The target is a PEGA domain-containing protein from Nitrospinaceae.

Target sequence: MQYIQVKYPERRQVLMDDVEVGFTRDREGKECVLEIPEGSHTIRLGGLHDFLPLAQDVDLSQTSRDNPQRLEFIPATDRIPAP

Starting antibody Fv, with heavy (HC) and light (LC) chains each numbered sequentially: VH: QVQLPESGPRLVKPSETLSLTCSVSGESITSNPAYWTWIRQHPGKGLEWIGNIYLREITDYSPSLKTRLTISIDTSKNQFYLRLNSATAADTAVYYCARLGIIRIDGEYYAQGMDVWGQGTTVTVSS VL: DIVMTQSPLSLPVTPGEPASISCRSSQSVYYDDGISLLDWYLQKPGQSPQLLIYLASRRASGVPDRFSGSGSGTYFTLKISRVEAEDVGVYYCMQSLLPPITFGQGTKVEIK

Predicted structure:
């Protein structure tokens, strides 16, 4: 198993190859570390598509829970303000 | 009331560009954020999502159409547009514009469904 | 792509009786907090589609309470408690969790 941490200011579903693998943050707002299989994957966020980029490709090896692969999505400039 | 009349040519020749306009009335595109959406329906068939545009920045396109497809928005005219290049007979359909609304529930935002639809316009692609 | 499969595809009904349509997705359309991104639409003969149900179970504005939606994840049901003549048309489920947005094939409801 490999590990990713997806940076986003809100709690959003994280999809690996169109399958849910967890969330960007827990319900207390703390960033999550997610377990995913080794190799090449496409990472997206769920919910409203109001972030960029649409998706990010990763090729995972040699990650750990203490040293995950980090990804960042950013809110689109014209979106509805976050809660 | 919000209305979404579609307009554009009803007959398009093969290889030419299919171009449609959705005119939004009863609300401003900029004051009510939504996913401004194109849907089509082939004769005797079900509904097919073409794509949508969220504000001026984010477009989502059907994978089968995306190499030929552009959706754009003109906020000063309160309109959004469909442009489908290299039309073929397989593009013959009724085309709808729709608003995919956004609702807030307990501080979170969700898609509210396509709560407003245009009346539809038939486009035929033939010689 | 998430494939949406409706059953039945044709549903003859007698007015006054209940009707039920199912929709299955090829993968979960569940988001969080009991919310699934699943809609139901009705297209009456000669008309544009209209929204009936969003988020699996919430009725759209102006939709009669004889329409109800239920389900979560991969399996969803639209129920009409007592069918009326005006309910004829084609019913579609739709998921909006993940682009491309996809519809079911439609269920044609007609008076027998």

All structures and binding effects here are computed, and none are measured.

The first mutant pairs HC p.Ile58Pro with LC p.Leu97Ile. HC Ile58 rests against target His49, Asp50 and Ala76, while LC Leu97 grazes target Gln13 and Gly47. The pair leaves the predicted hold far looser than in the starting design, which remains the baseline. No reliable pose emerges. Proline may distort CDR-H2, but neither substitution is tested alone.

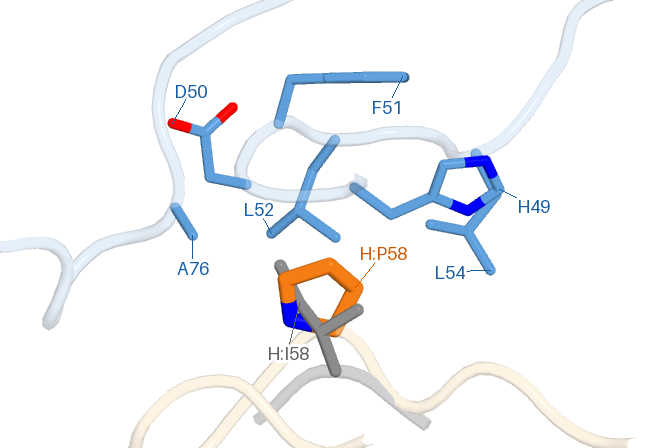
HC p.Ile58Pro near target His49, Asp50 and Ala76, with the old side chain gray, the new one orange and target residues blue. Each close-up shows one of several predicted models, with close polar atoms joined by dashes; the text goes by what most predictions agree on, which may be fewer bonds.

Next come HC p.Tyr35Phe and HC p.Tyr109Lys. Tyr35 lies against target Leu48 and His49, hydrogen bonding to the latter's backbone, and Tyr109 touches target Ile80 and Pro83. The predicted call is enhanced binding, so this becomes the baseline. Phe35 gives up the hydrogen bond but contacts target Leu48, His49 and Asp50, while Lys109 forms a salt bridge with Asp50. Either the ring's fit or the charge pair could be responsible.

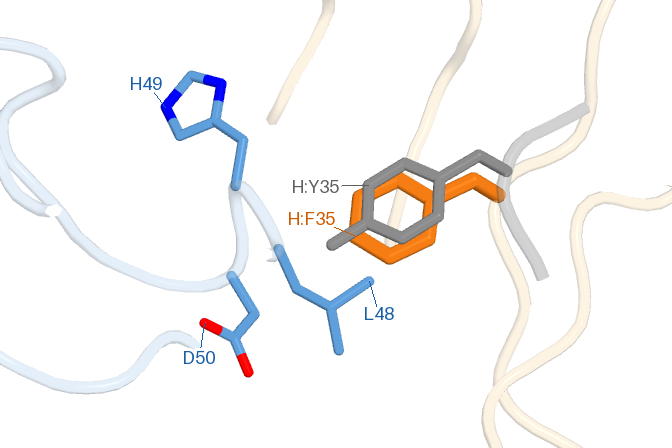
HC p.Tyr35Phe beside target Leu48, His49 and Asp50.

HC p.Leu55Pro replaces a CDR-H2 leucine touching target Ala76 and Thr77. Compared with the baseline, predicted affinity is about the same, and leucine stays. Proline makes no lasting contact, suggesting that this packing contributes little.

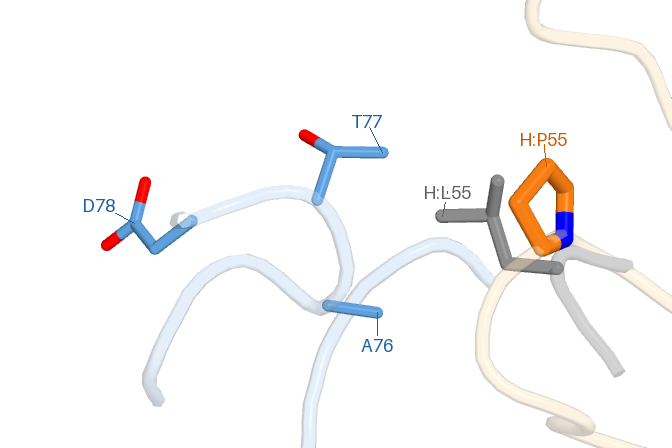
HC p.Leu55Pro near target Ala76, Thr77 and Asp78.

HC p.Asp60Leu swaps an aspartate that both touches and hydrogen bonds to target His49. It tightens the modelled hold and joins the baseline. Leucine still sits against His49, and neighboring HC Ile58 shifts from that histidine toward target Leu54. A nonpolar side chain probably costs less to shield from water here than a carboxylate.

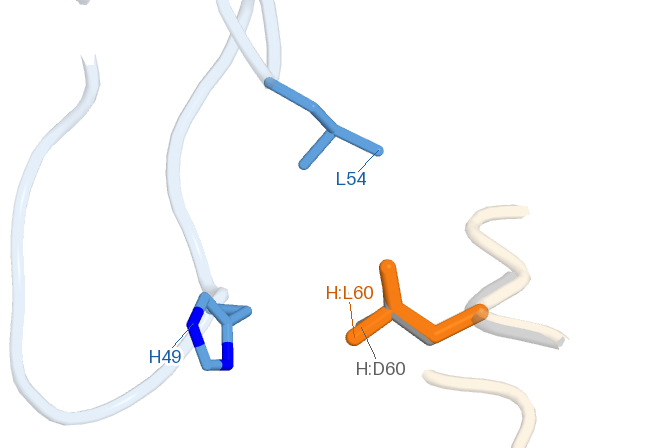
HC p.Asp60Leu beside target His49 and Leu54.

HC p.Phe35Asp replaces the CDR-H1 ring lying against target Leu48, His49 and Asp50. The prediction is reduced binding, so phenylalanine stays. Aspartate holds no stable contact. It is likely too short to fill the space, and its charge is a poor match for target Asp50.

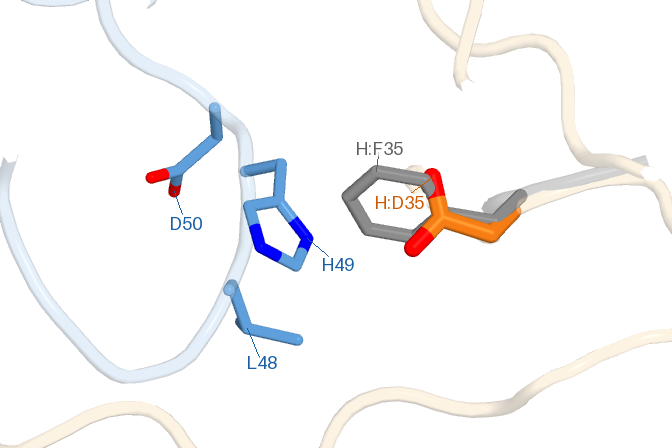
HC p.Phe35Asp near target Leu48, His49 and Asp50.

Another mutant changes the same ring with HC p.Phe35Ile and adds LC p.Pro99Leu, where proline touches target His49. It shows a predicted loss of affinity against the baseline and is dropped. LC Leu99 still meets His49, but HC Ile35 has no lasting contact. Hydrophobicity alone may not suffice at 35, though losing proline's rigidity could also matter.

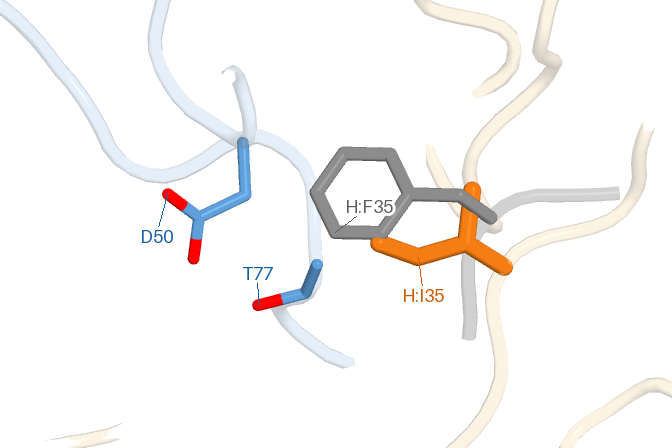
HC p.Phe35Ile with target Asp50 and Thr77, the old binder laid onto the new pose.

Now take HC p.Ala111Leu with LC p.Asp33Glu. The alanine only brushes target Leu48, and the aspartate forms a salt bridge with target Arg27. The predicted hold is tighter, and both enter the baseline. HC Leu111 now packs against Leu48, while LC Glu33 keeps no stable contact. The added hydrophobic packing is the likelier benefit, although the pair is not separated.

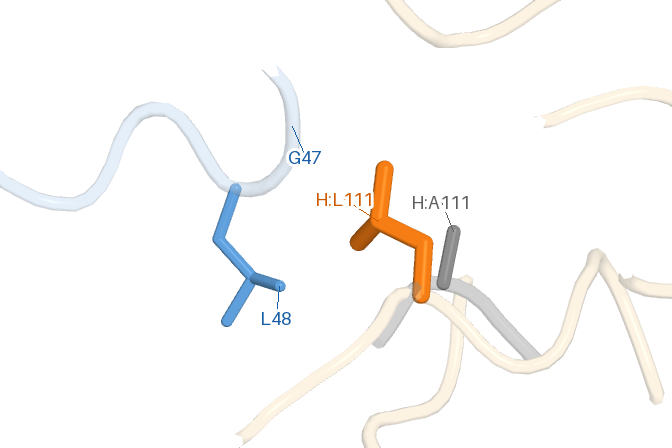
HC p.Ala111Leu beside target Gly47 and Leu48.

LC p.Asp32Tyr comes with LC p.Leu98Phe. Asp32 forms salt bridges with target Arg11 and Arg27 and touches Phe23, while Leu98 contacts target Leu15, Asp18 and Arg44. Predicted binding falls sharply, and neither is kept. Tyr32 retains Phe23 and hydrogen bonds to Arg11, and Phe98 loses Asp18. Removing the charge between the arginines plausibly hurts, even though LC Glu33 picks up a salt bridge to Arg27.

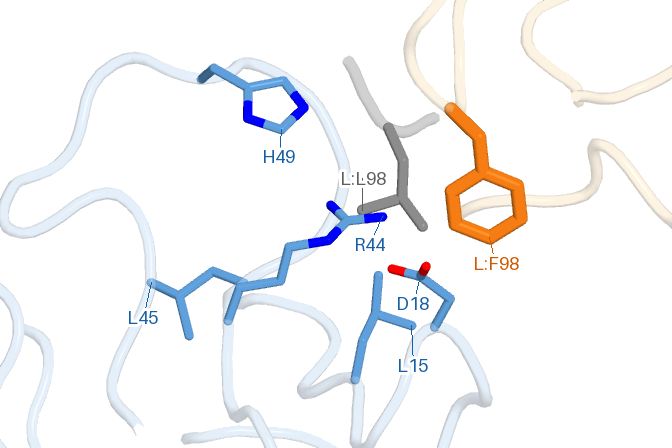
LC p.Leu98Phe among target Leu15, Asp18 and Arg44.

HC p.Glu57His changes a glutamate that touches target Ala76 and hydrogen bonds to the Thr77 backbone. Computed affinity is about level with the baseline, which stands. Histidine only skims Thr77, while HC Arg56 gains a salt bridge with target Asp78. The old contacts seem dispensable or readily offset.

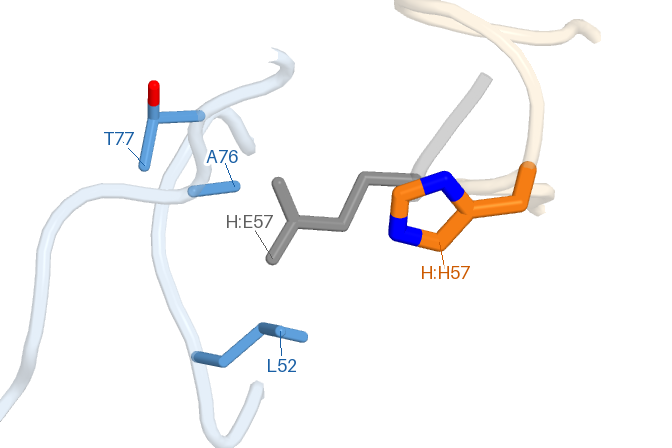
HC p.Glu57His near target Leu52, Ala76 and Thr77.

HC p.Phe35Lys is combined with HC p.Tyr110Leu. Phe35 covers target Leu48 through Asp50, whereas Tyr110 just grazes Leu48. The modelled hold is much looser, so the baseline is unchanged. Lys35 touches Leu48 and hydrogen bonds to the target His49 backbone, but forms no salt bridge with Asp50. Leu110 makes no lasting contact. A flexible, charged chain probably replaces the flat ring poorly, though 110 may share the blame.

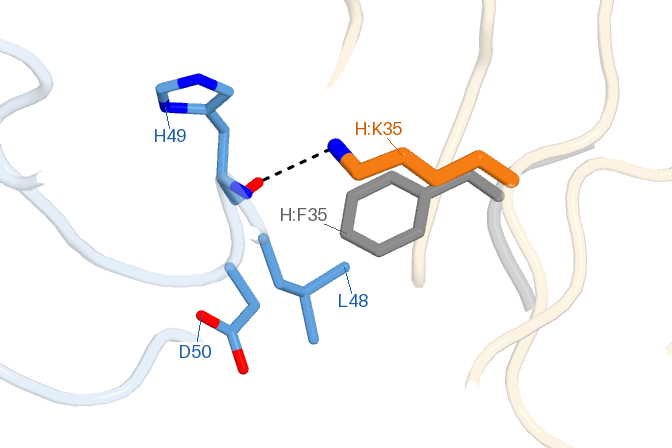
HC p.Phe35Lys beside target Leu48, His49 and Asp50.

The next pair is HC p.Gln112Arg and LC p.Leu97Gln. HC Gln112 has no regular target contact. In this baseline, LC Leu97 touches target Gly46 and shares a backbone hydrogen bond with Gly47. Binding is predicted to improve, and both are carried forward. LC Gln97 hydrogen bonds to target Gln13, while HC Arg112 remains out of contact. The amide pairing is the visible explanation, but an indirect effect of the arginine is possible.

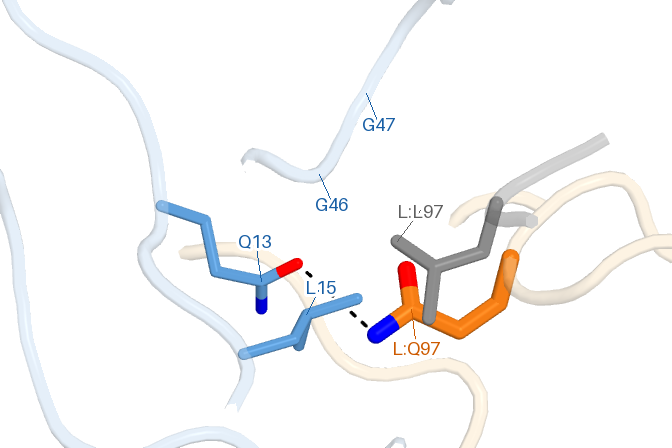
LC p.Leu97Gln near target Gln13, Gly46 and Gly47.

HC p.Phe35Tyr restores the original residue against target Leu48 through Asp50, and HC p.Tyr110Ala trims the ring that grazes Leu48. Relative to the baseline, predicted affinity drops, and both are set aside. Tyr35 hydrogen bonds to the target Leu48 and His49 backbone, Ala110 makes no stable contact, and HC Ile102 and Lys109 lose Leu48. The hydrogen bonds may not repay that lost packing, whichever substitution causes it.

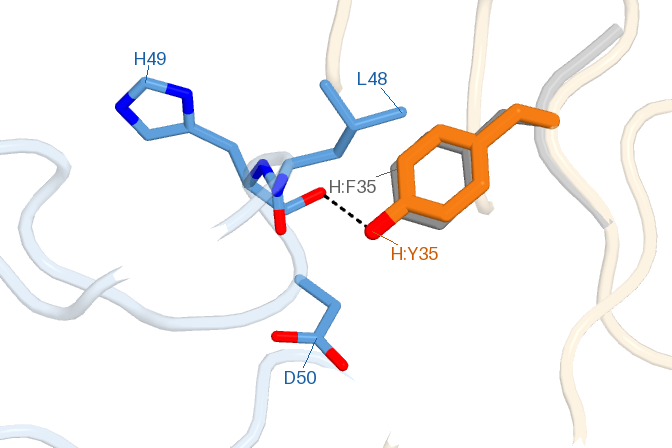
HC p.Phe35Tyr beside target Leu48, His49 and Asp50.

HC p.Leu111Ile and LC p.Tyr30Asp alter, respectively, a leucine against target Leu48 and a tyrosine whose backbone hydrogen bonds to target Gln13. Together they loosen the predicted hold, and the baseline stands. HC Ile111 still packs against Leu48, but LC Asp30 only brushes Gln13, and HC Arg104 loses its salt bridge with target Glu10. A disturbed CDR-L1 is one plausible cause, and isoleucine's different shape is another.

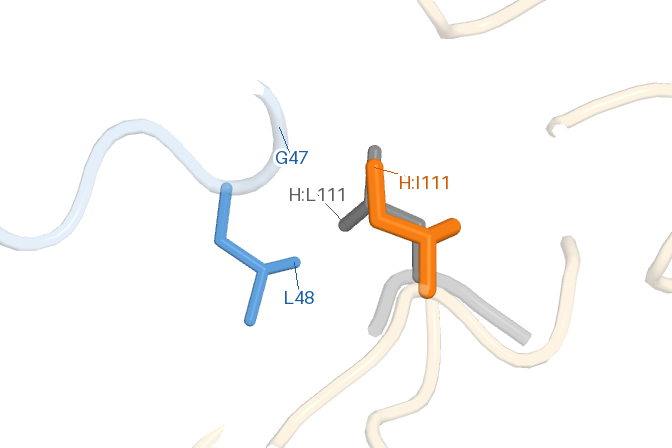
HC p.Leu111Ile beside target Gly47 and Leu48.

HC p.Leu111Asp changes that same contact with target Leu48, alongside LC p.Asp32Gln at the aspartate bridging target Arg11 and Arg27. The predicted call is greatly reduced binding, so neither is adopted. HC Asp111 loses Leu48, and LC Gln32 merely skims target Arg11, Arg12 and Phe23. Both look costly, since one puts charge at a hydrophobic contact and the other removes it from a basic patch.

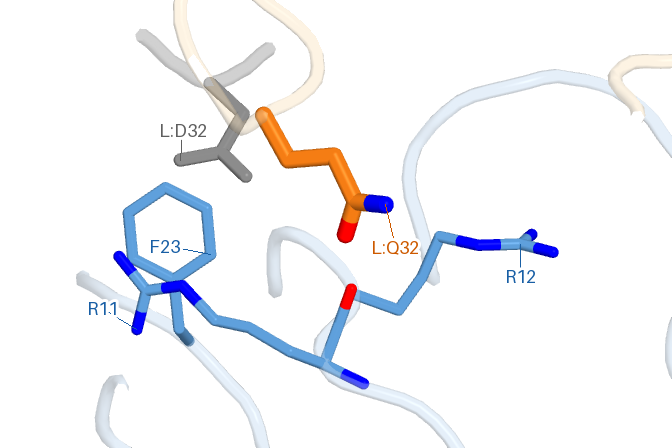
LC p.Asp32Gln near target Arg11, Arg12 and Phe23, the old binder laid onto the new pose.

HC p.Glu57Val is paired with HC p.Arg104His. Glu57 now rests against target Ile80, and Arg104 forms a salt bridge with target Glu10. Predicted affinity is roughly unchanged, and the baseline is retained. Val57 lightly brushes target Leu52 and Ala76 through Asp78, while His104 has no lasting contact. HC Lys109 takes over the bridge to Glu10, which may compensate.

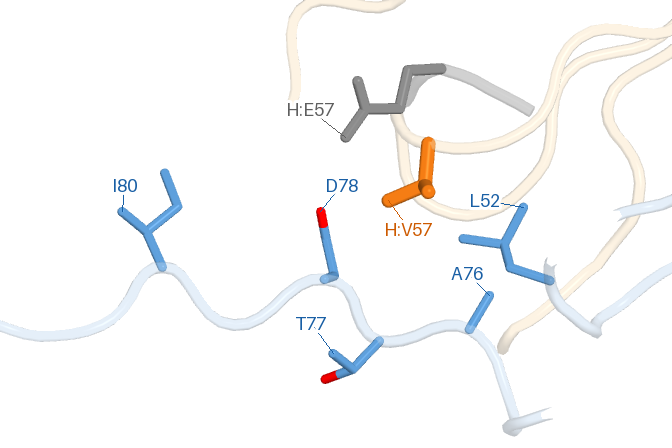
HC p.Glu57Val near target Leu52, Ala76, Thr77, Asp78 and Ile80.

The best design carries HC p.Tyr35Phe, p.Asp60Leu, p.Tyr109Lys, p.Ala111Leu and p.Gln112Arg, plus LC p.Asp33Glu and p.Leu97Gln. It is predicted to bind far better than the start, with a confidently modelled interface.

Its sequence: VH: QVQLPESGPRLVKPSETLSLTCSVSGESITSNPAFWTWIRQHPGKGLEWIGNIYLREITLYSPSLKTRLTISIDTSKNQFYLRLNSATAADTAVYYCARLGIIRIDGEKYLRGMDVWGQGTTVTVSS VL: DIVMTQSPLSLPVTPGEPASISCRSSQSVYYDEGISLLDWYLQKPGQSPQLLIYLASRRASGVPDRFSGSGSGTYFTLKISRVEAEDVGVYYCMQSQLPPITFGQGTKVEIK

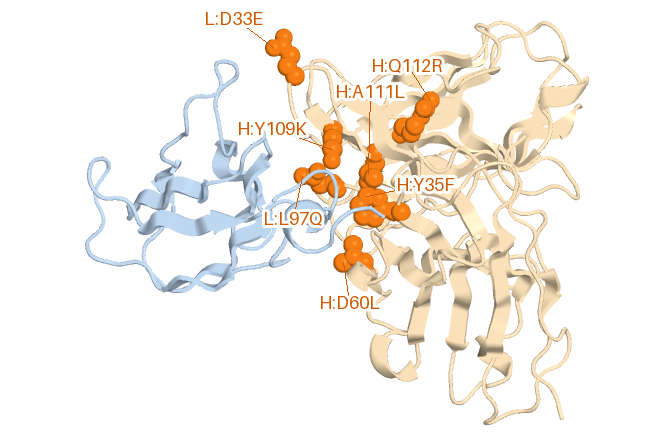
The final complex, with the target pale blue, the binder pale orange and side chains that differ from the start as orange spheres.

The predictions favor nonpolar cover over target Leu48 and His49, from phenylalanine at HC 35 and leucines at HC 60 and 111. Around it they favor matched polar partners: LC Asp32 for target Arg11 and Arg27, HC Lys109 for target Asp50, and LC Gln97 and the LC Tyr30 backbone for target Gln13. Only the preferences at HC 60 and, over aspartate, at HC 35 rest on single substitutions, so the others are less certain. HC 55 and 57 appear tolerant. The modelled results argue against charged or non-aromatic residues at HC 35, an acid at HC 111, a neutral residue at LC 32 and, tentatively, proline at HC 58.